# Fitting a minibinder to a basic patch on an Rrf2 regulator

A lysine on a helix anchors this site, offering both a long hydrocarbon stem and a charged tip, with other basic side chains and a glycine-rich loop nearby. It belongs to the target, an Rrf2 family transcriptional regulator from Spirochaetes bacterium RBG_16_67_19.

Target sequence: MQFSVSIEYAIHGMIYLARAAGEKAVLLADIAAAIKVPKEYMRKIFQMLTRSGLITGRRGAGGGYRLARPAGELTLRQVVEAVEGSLPLYGCLHMRRHCELSLSCPVQKAFDAARQKMAEALQGTTIADLTREIAENRREHSWLKVTA

Starting minibinder, 94 residues: GKLLEILINIMVPGVGLGGEAEYILKTSSSKVRRVVKKQLEKEAKRVSRRELEELLELAEEAIEDIEAEGPDEENEAALKVYEAAVEVLKEILA

All structures and outcomes here are computed predictions, untested by experiment. Each design mutates the best binder so far, called the parent sequence, and its mutations are carried forward only if it ranks better.

## 1. E69P and Y82G

Binder Glu69 forms salt bridges with target Lys39 and Arg43, while Tyr82 hydrogen-bonds to target Glu40 and the central lysine, Lys44. With both replaced, the design ranks far worse and has no reliable placement. Proline cancels a charge, and both new residues tend to destabilize helices, so either could be responsible.

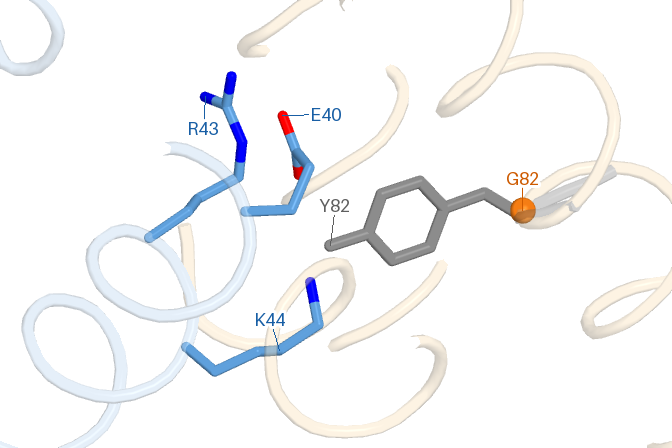
Y82G overlaid on the parent's pose, with the old side chain gray, the new residue orange, and target Glu40, Arg43 and Lys44 blue. The close-ups each come from a single predicted structure, whose polar contacts are dashed; the discussion ignores those that don't recur across predictions.

## 2. M11H, A68Y and A78D

Binder Met11 rests against target Glu40 and Lys44, Ala68 against target Gly60, and Ala78 against Glu40. The predicted effect is strongly negative, leaving the binding mode uncertain. Repulsion between Asp78 and target Glu40 is plausible, though the mutations are not tested separately.

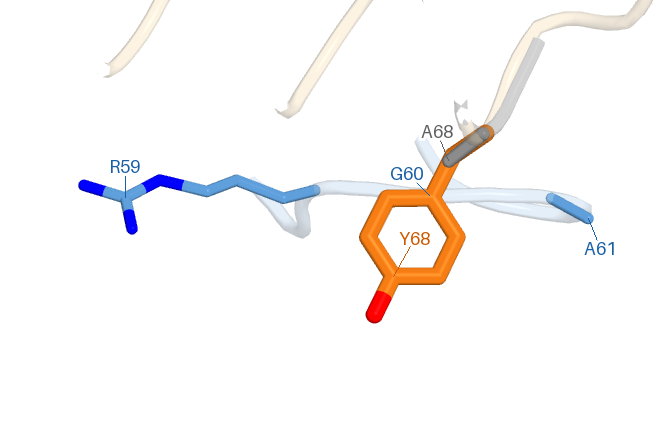
A68Y overlaid on the parent's pose, beside target Arg59, Gly60 and Ala61.

## 3. M11Y and L58M

Binder Met11 touches target Glu40 and Lys44. Leu58 lies against target Gln47, Met48 and Arg51, with a backbone hydrogen bond to Gln47. The ranking is essentially unchanged, and the parent sequence stays.

Met58 reproduces leucine's contacts, while Tyr11 keeps only Lys44. Elsewhere, binder Leu7 gains a backbone hydrogen bond to Lys44 as Tyr82 loses its bond there, and binder Asp65 gains a salt bridge to target Arg43. These shifts may cancel out.

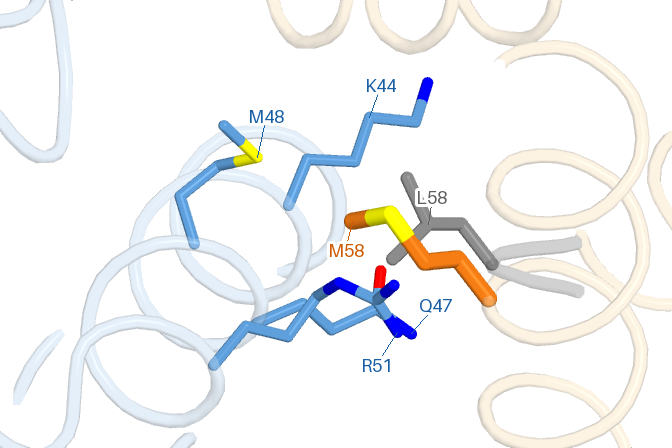
L58M among target Lys44, Gln47, Met48 and Arg51.

## 4. V12I, L25A and A68W

Binder Val12 and Leu25 make no lasting target contact, and Ala68 meets only target Gly60. The modelled interface improves, and all three mutations enter the parent sequence.

Trp68 spreads over target Leu27, Arg59, Gly60 and Gly63 and hydrogen-bonds to the Gly60 backbone. Binder Glu61 adds a backbone hydrogen bond to Arg59. Glycines leave the main chain exposed, which probably suits a broad, flat ring. Ile12 and Ala25 form no steady contacts here but may contribute indirectly.

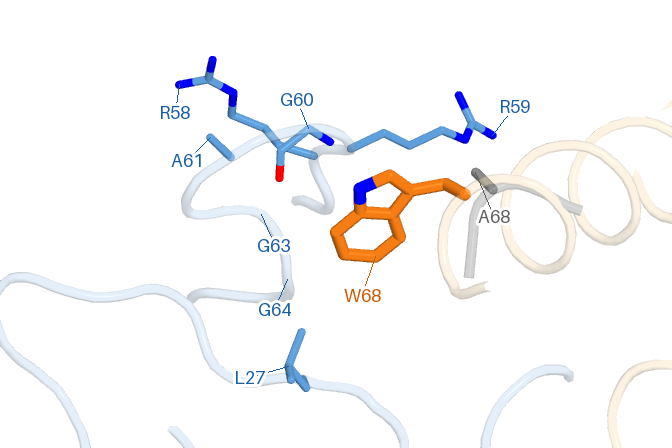
A68W with target Leu27, Arg58, Arg59, Gly60, Ala61, Gly63 and Gly64.

## 5. V15P and Y82D

Binder Val15 sits in a loop without steady target contact, whereas Tyr82 hydrogen-bonds to target Glu40 and Lys44. This design is expected to be a much weaker binder. No dependable complex emerges, so contacts cannot show whether one mutation or the combination is responsible.

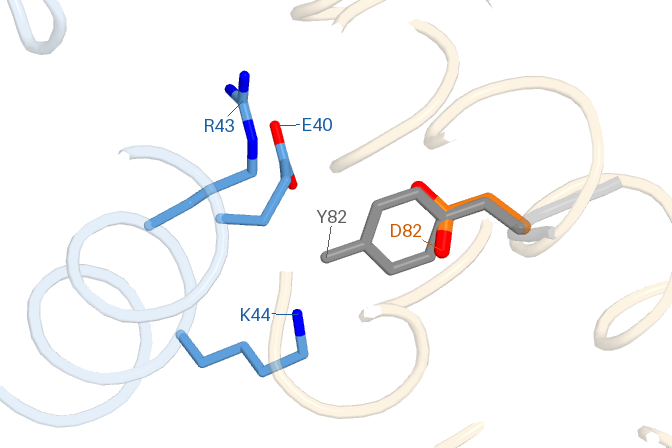
Y82D overlaid on the parent's pose, near target Glu40, Arg43 and Lys44.

## 6. D65E and E69D

Binder Asp65 pairs with target Arg59, and Glu69 with target Lys39 and Arg43. The modelled interaction gets much weaker, and the binder finds no convincing position. Both charges are preserved, which suggests that reach matters: a single methylene more or less can misalign a salt bridge.

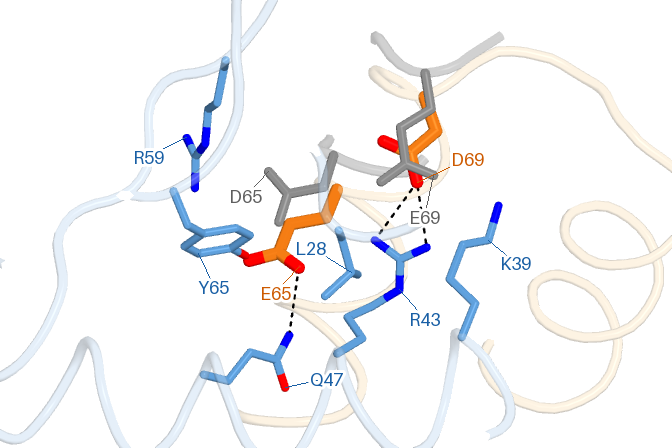
D65E and E69D with target Leu28, Lys39, Arg43, Gln47, Arg59 and Tyr65.

## 7. I8F, L58D and A62E

Binder Ile8 leans on target Tyr41, Leu58 contacts target Gln47 and Met48, and Ala62 grazes target Arg43 and Gln47. The design ranks far below the parent sequence and cannot be placed reliably. Asp58 puts charge into a largely nonpolar contact, and the larger residues at 8 and 62 may crowd the interface.

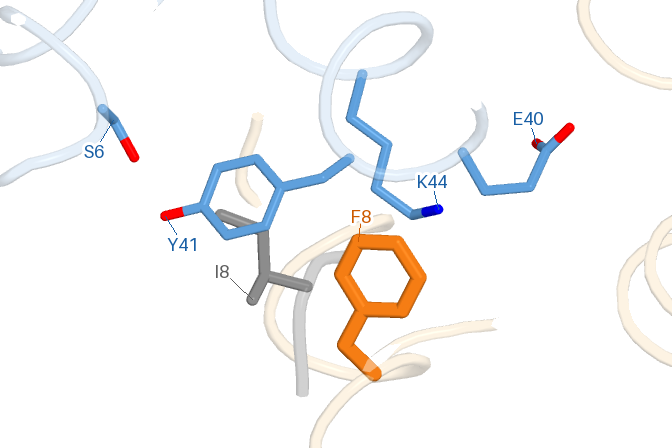
I8F overlaid on the parent's pose, with target Ser6, Glu40, Tyr41 and Lys44.

## 8. I8E and A62F

Binder Ile8 sits against target Tyr41, while Ala62 lies just within reach of target Arg43 and Gln47. The modelled interface deteriorates sharply, with no trustworthy arrangement remaining. Glutamate is probably a poor partner for the aromatic ring, and phenylalanine may not fit where alanine does.

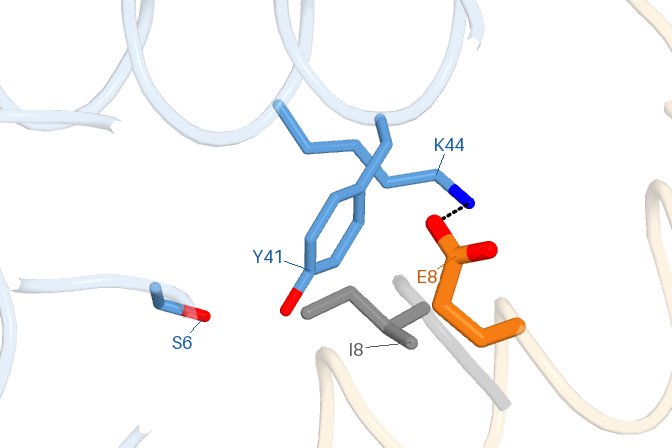
I8E near target Ser6, Tyr41 and Lys44.

## 9. A78D and Y82S

On the binder's fifth helix, Ala78 touches target Glu40, and Tyr82 hydrogen-bonds to Glu40 and Lys44. The pair has a large negative predicted effect and leaves the complex unresolved. Asp78 may repel Glu40, while a short, neutral serine probably offers Lys44 little.

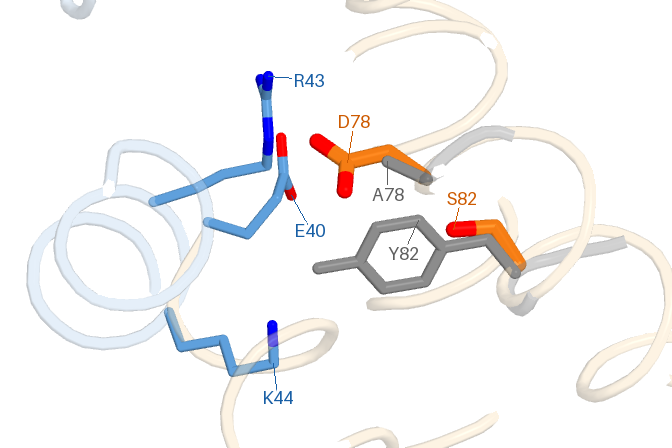
Y82S and A78D overlaid on the parent's pose, facing target Glu40, Arg43 and Lys44.

## 10. A62H and Y82Q

Binder Ala62 brushes target Arg43 and Gln47, and Tyr82 bonds to target Glu40 and Lys44. The result ranks far worse.

His62 hydrogen-bonds to target Glu40, Arg43 and Lys44, and Gln82 keeps a bond to Lys44. However, binder Ile66 leaves Arg43, and Trp68 loses its hydrogen bond to target Gly60 and its contact with Gly63. Bulk at 62 may displace the helix, so that new bonds come at the expense of existing packing.

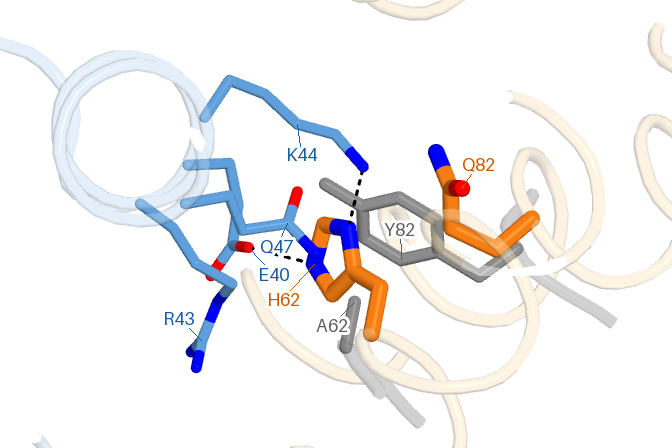
A62H and Y82Q with target Glu40, Arg43, Lys44 and Gln47.

## 11. I24V and Y82D

Binder Ile24, in the second helix, has no persistent target contact, while Tyr82 hydrogen-bonds to target Glu40 and Lys44. The predicted effect is positive, and both mutations are carried forward.

Asp82 forms a salt bridge with Lys44, which may outweigh its closeness to the like-charged Glu40 and binder Met11's lost packing against Lys44. Val24 stays off the interface. The contacts do not explain the contrast with design 5, but the effect of Y82D appears to depend on its accompanying mutation.

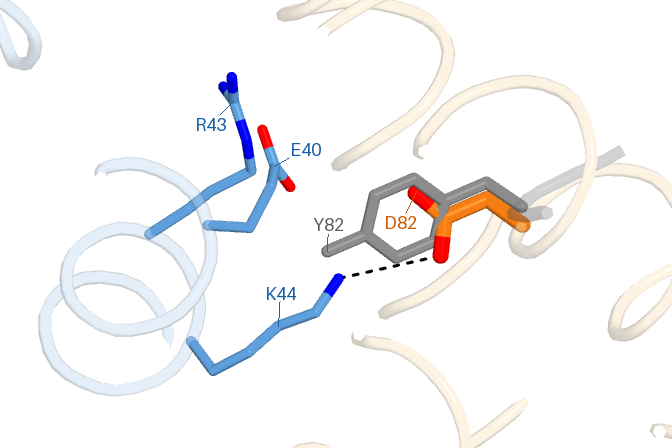
Y82D beside target Glu40, Arg43 and Lys44.

## 12. M11Q and N75D

Binder Met11 now only skims target Lys44, and Asn75 hydrogen-bonds to target Lys39. A much weaker binder is expected, with no well-defined placement. Aspartate might seem suited to Lys39, but neighbouring target Glu40 could repel it. Gln11 may also disturb the binder's loop.

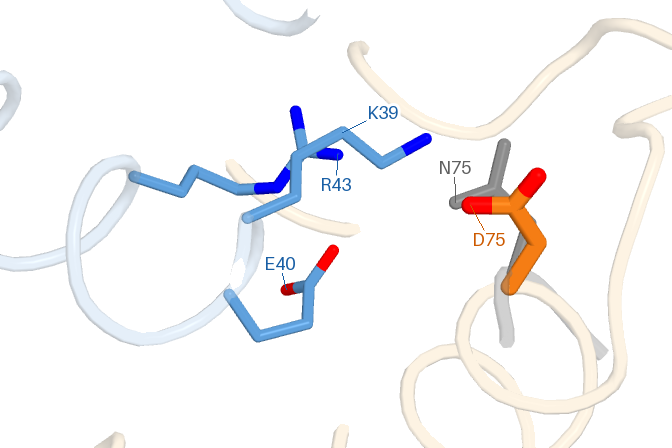
N75D overlaid on the parent's pose, near target Lys39, Glu40 and Arg43.

## 13. L4I, M11D and W68S

Binder Leu4 nestles among target Lys44, Ile45, Met48 and Val83. Met11 grazes Lys44, and Trp68 covers target Arg59, Gly60 and Gly63. The modelled interaction becomes far weaker.

Asp11 gains a salt bridge to Lys44, but Ile4 retains only Met48 and Val83, and Ser68 only Arg59. Binder Leu3 also loses target Met48, and Ile12 loses target Glu40 and Tyr41. The new charge pair probably cannot repay so much lost packing.

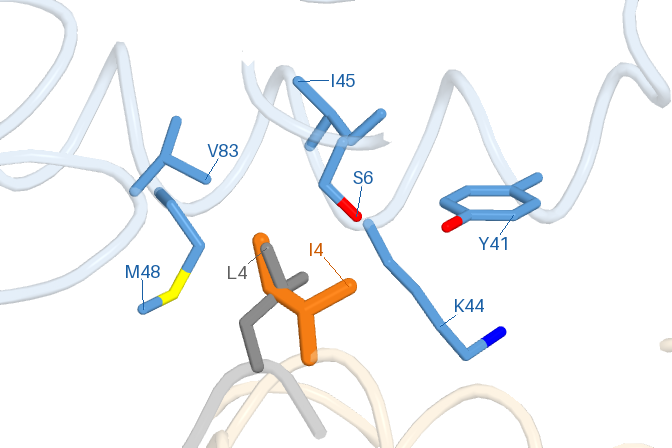
L4I among target Ser6, Tyr41, Lys44, Ile45, Met48 and Val83.

## 14. L58R, E74D and A78Q

Binder Leu58 contacts target Gln47 and Arg51, Glu74 lies along target Lys39, and Ala78 meets target Glu40. The predicted effect is heavily negative, and no credible complex forms. Arg58 may repel Arg51, Asp74 may fall short of Lys39, and Gln78 may be too large.

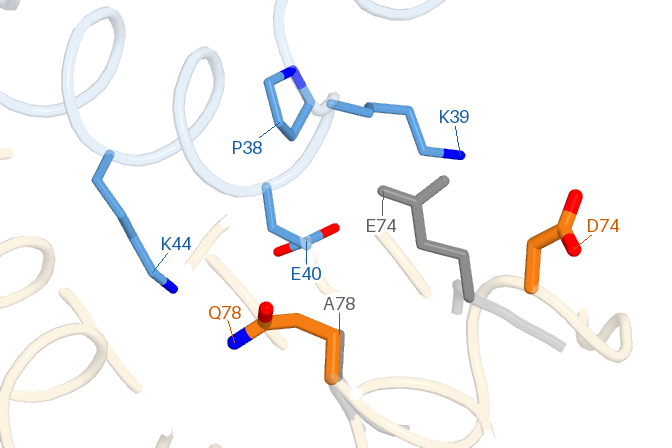
E74D and A78Q overlaid on the parent's pose, with target Pro38, Lys39, Glu40 and Lys44.

## 15. I8H, W68L and E74D

Binder Ile8 touches target Tyr41, Trp68 spans target Arg59, Gly60 and Gly63, and Glu74 reaches target Lys39. The modelled interface deteriorates greatly.

His8 bonds to the Tyr41 backbone and contacts target Tyr41, Lys44 and Ile45. Yet Leu68 misses Gly63, Asp74 loses Lys39, and binder Leu3 leaves target Met48. Binder Met11 replaces Ile12 against Lys44. The smaller residues at 68 and 74 plausibly cost more than histidine adds.

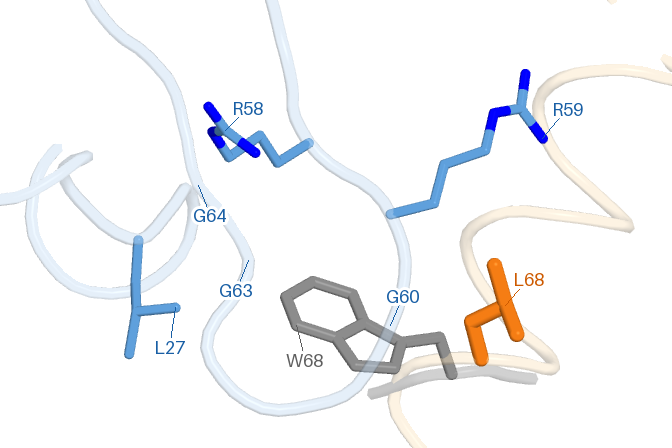
W68L with target Leu27, Arg58, Arg59, Gly60, Gly63 and Gly64.

## 16. V15P and A21P

Neither binder Val15, in a loop, nor Ala21, in the second helix, steadily touches the target. The design ranks better and becomes the parent sequence. Neither proline makes steady contact either, so the interface does not explain the gain. Proline restricts backbone motion and may help hold this region in a suitable shape.

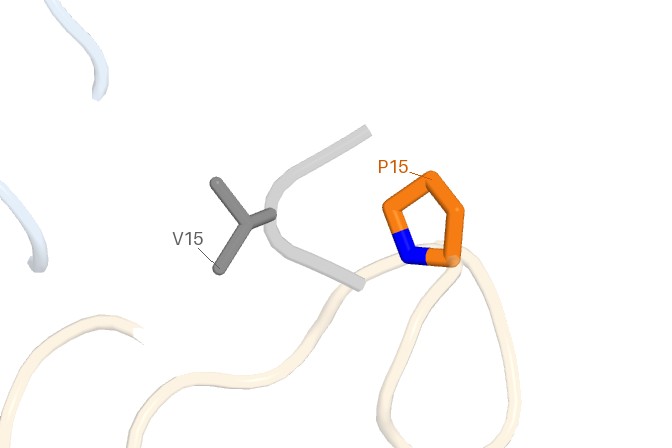
V15P with the old binder overlaid on the new pose and no target residue close enough to draw.

## 17. E57D, I66S and E69Q

Binder Glu57 pairs with target Arg51, Ile66 presses on target Arg43, and Glu69 bridges target Lys39 and Arg43. Predicted binding is much weaker, and the binder's position becomes uncertain. Shortening one acid, neutralizing another and removing a hydrophobic contact probably combine to loosen the fourth helix's hold.

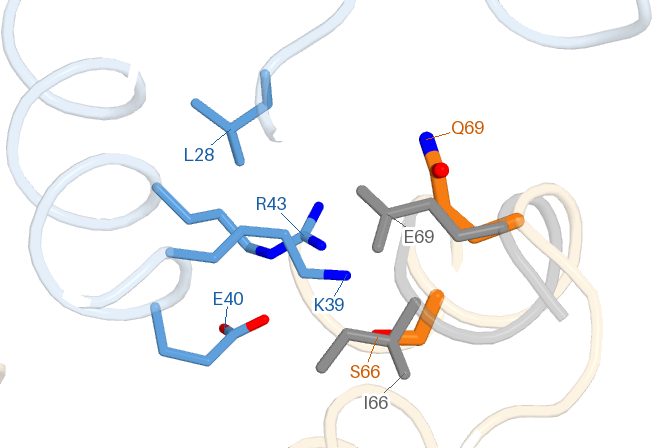
E69Q and I66S near target Leu28, Lys39, Glu40 and Arg43.

## What the predictions favor

Design 16 is the best overall and ranks far better than the start, with a confidently modelled interface. It carries V12I, V15P, A21P, I24V, L25A, A68W and Y82D.

Final sequence: GKLLEILINIMIPGPGLGGEPEYVAKTSSSKVRRVVKKQLEKEAKRVSRRELEELLELAEEAIEDIEWEGPDEENEAALKVDEAAVEVLKEILA

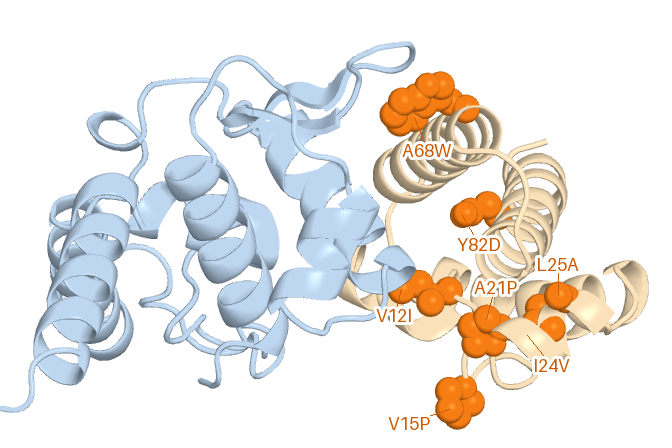
The final complex, with the target pale blue, the binder pale orange, and side chains that differ from the start as orange spheres.

The predictions favor acids of suitable length facing the target's basic residues. Binder Glu57 and Glu61 meet target Arg51, Glu64 and Asp65 meet Arg59, and Glu69 meets Lys39 and Arg43. Binder position 82 engages target Lys44 through tyrosine or, in some sequence contexts, aspartate. Binder Glu74 and Asn75 add contacts with Lys39.

They also favor nonpolar packing. Binder Leu3, Leu4, Leu7, Ile8 and Ile12 cover the target surface around Tyr41, Lys44 and Met48, while binder Ile66 supports target Arg43. Leucine or methionine fits binder position 58, and the best designs lay Trp68 across the target's glycine-rich loop. Mutations away from the interface can help too.

The poorly ranked designs suggest avoiding bulk or charge at binder positions 62 and 78, charge at 58, a smaller replacement for Trp68, and a shortened or neutralized Glu69. Because every design combines mutations, these preferences for individual positions remain inferences.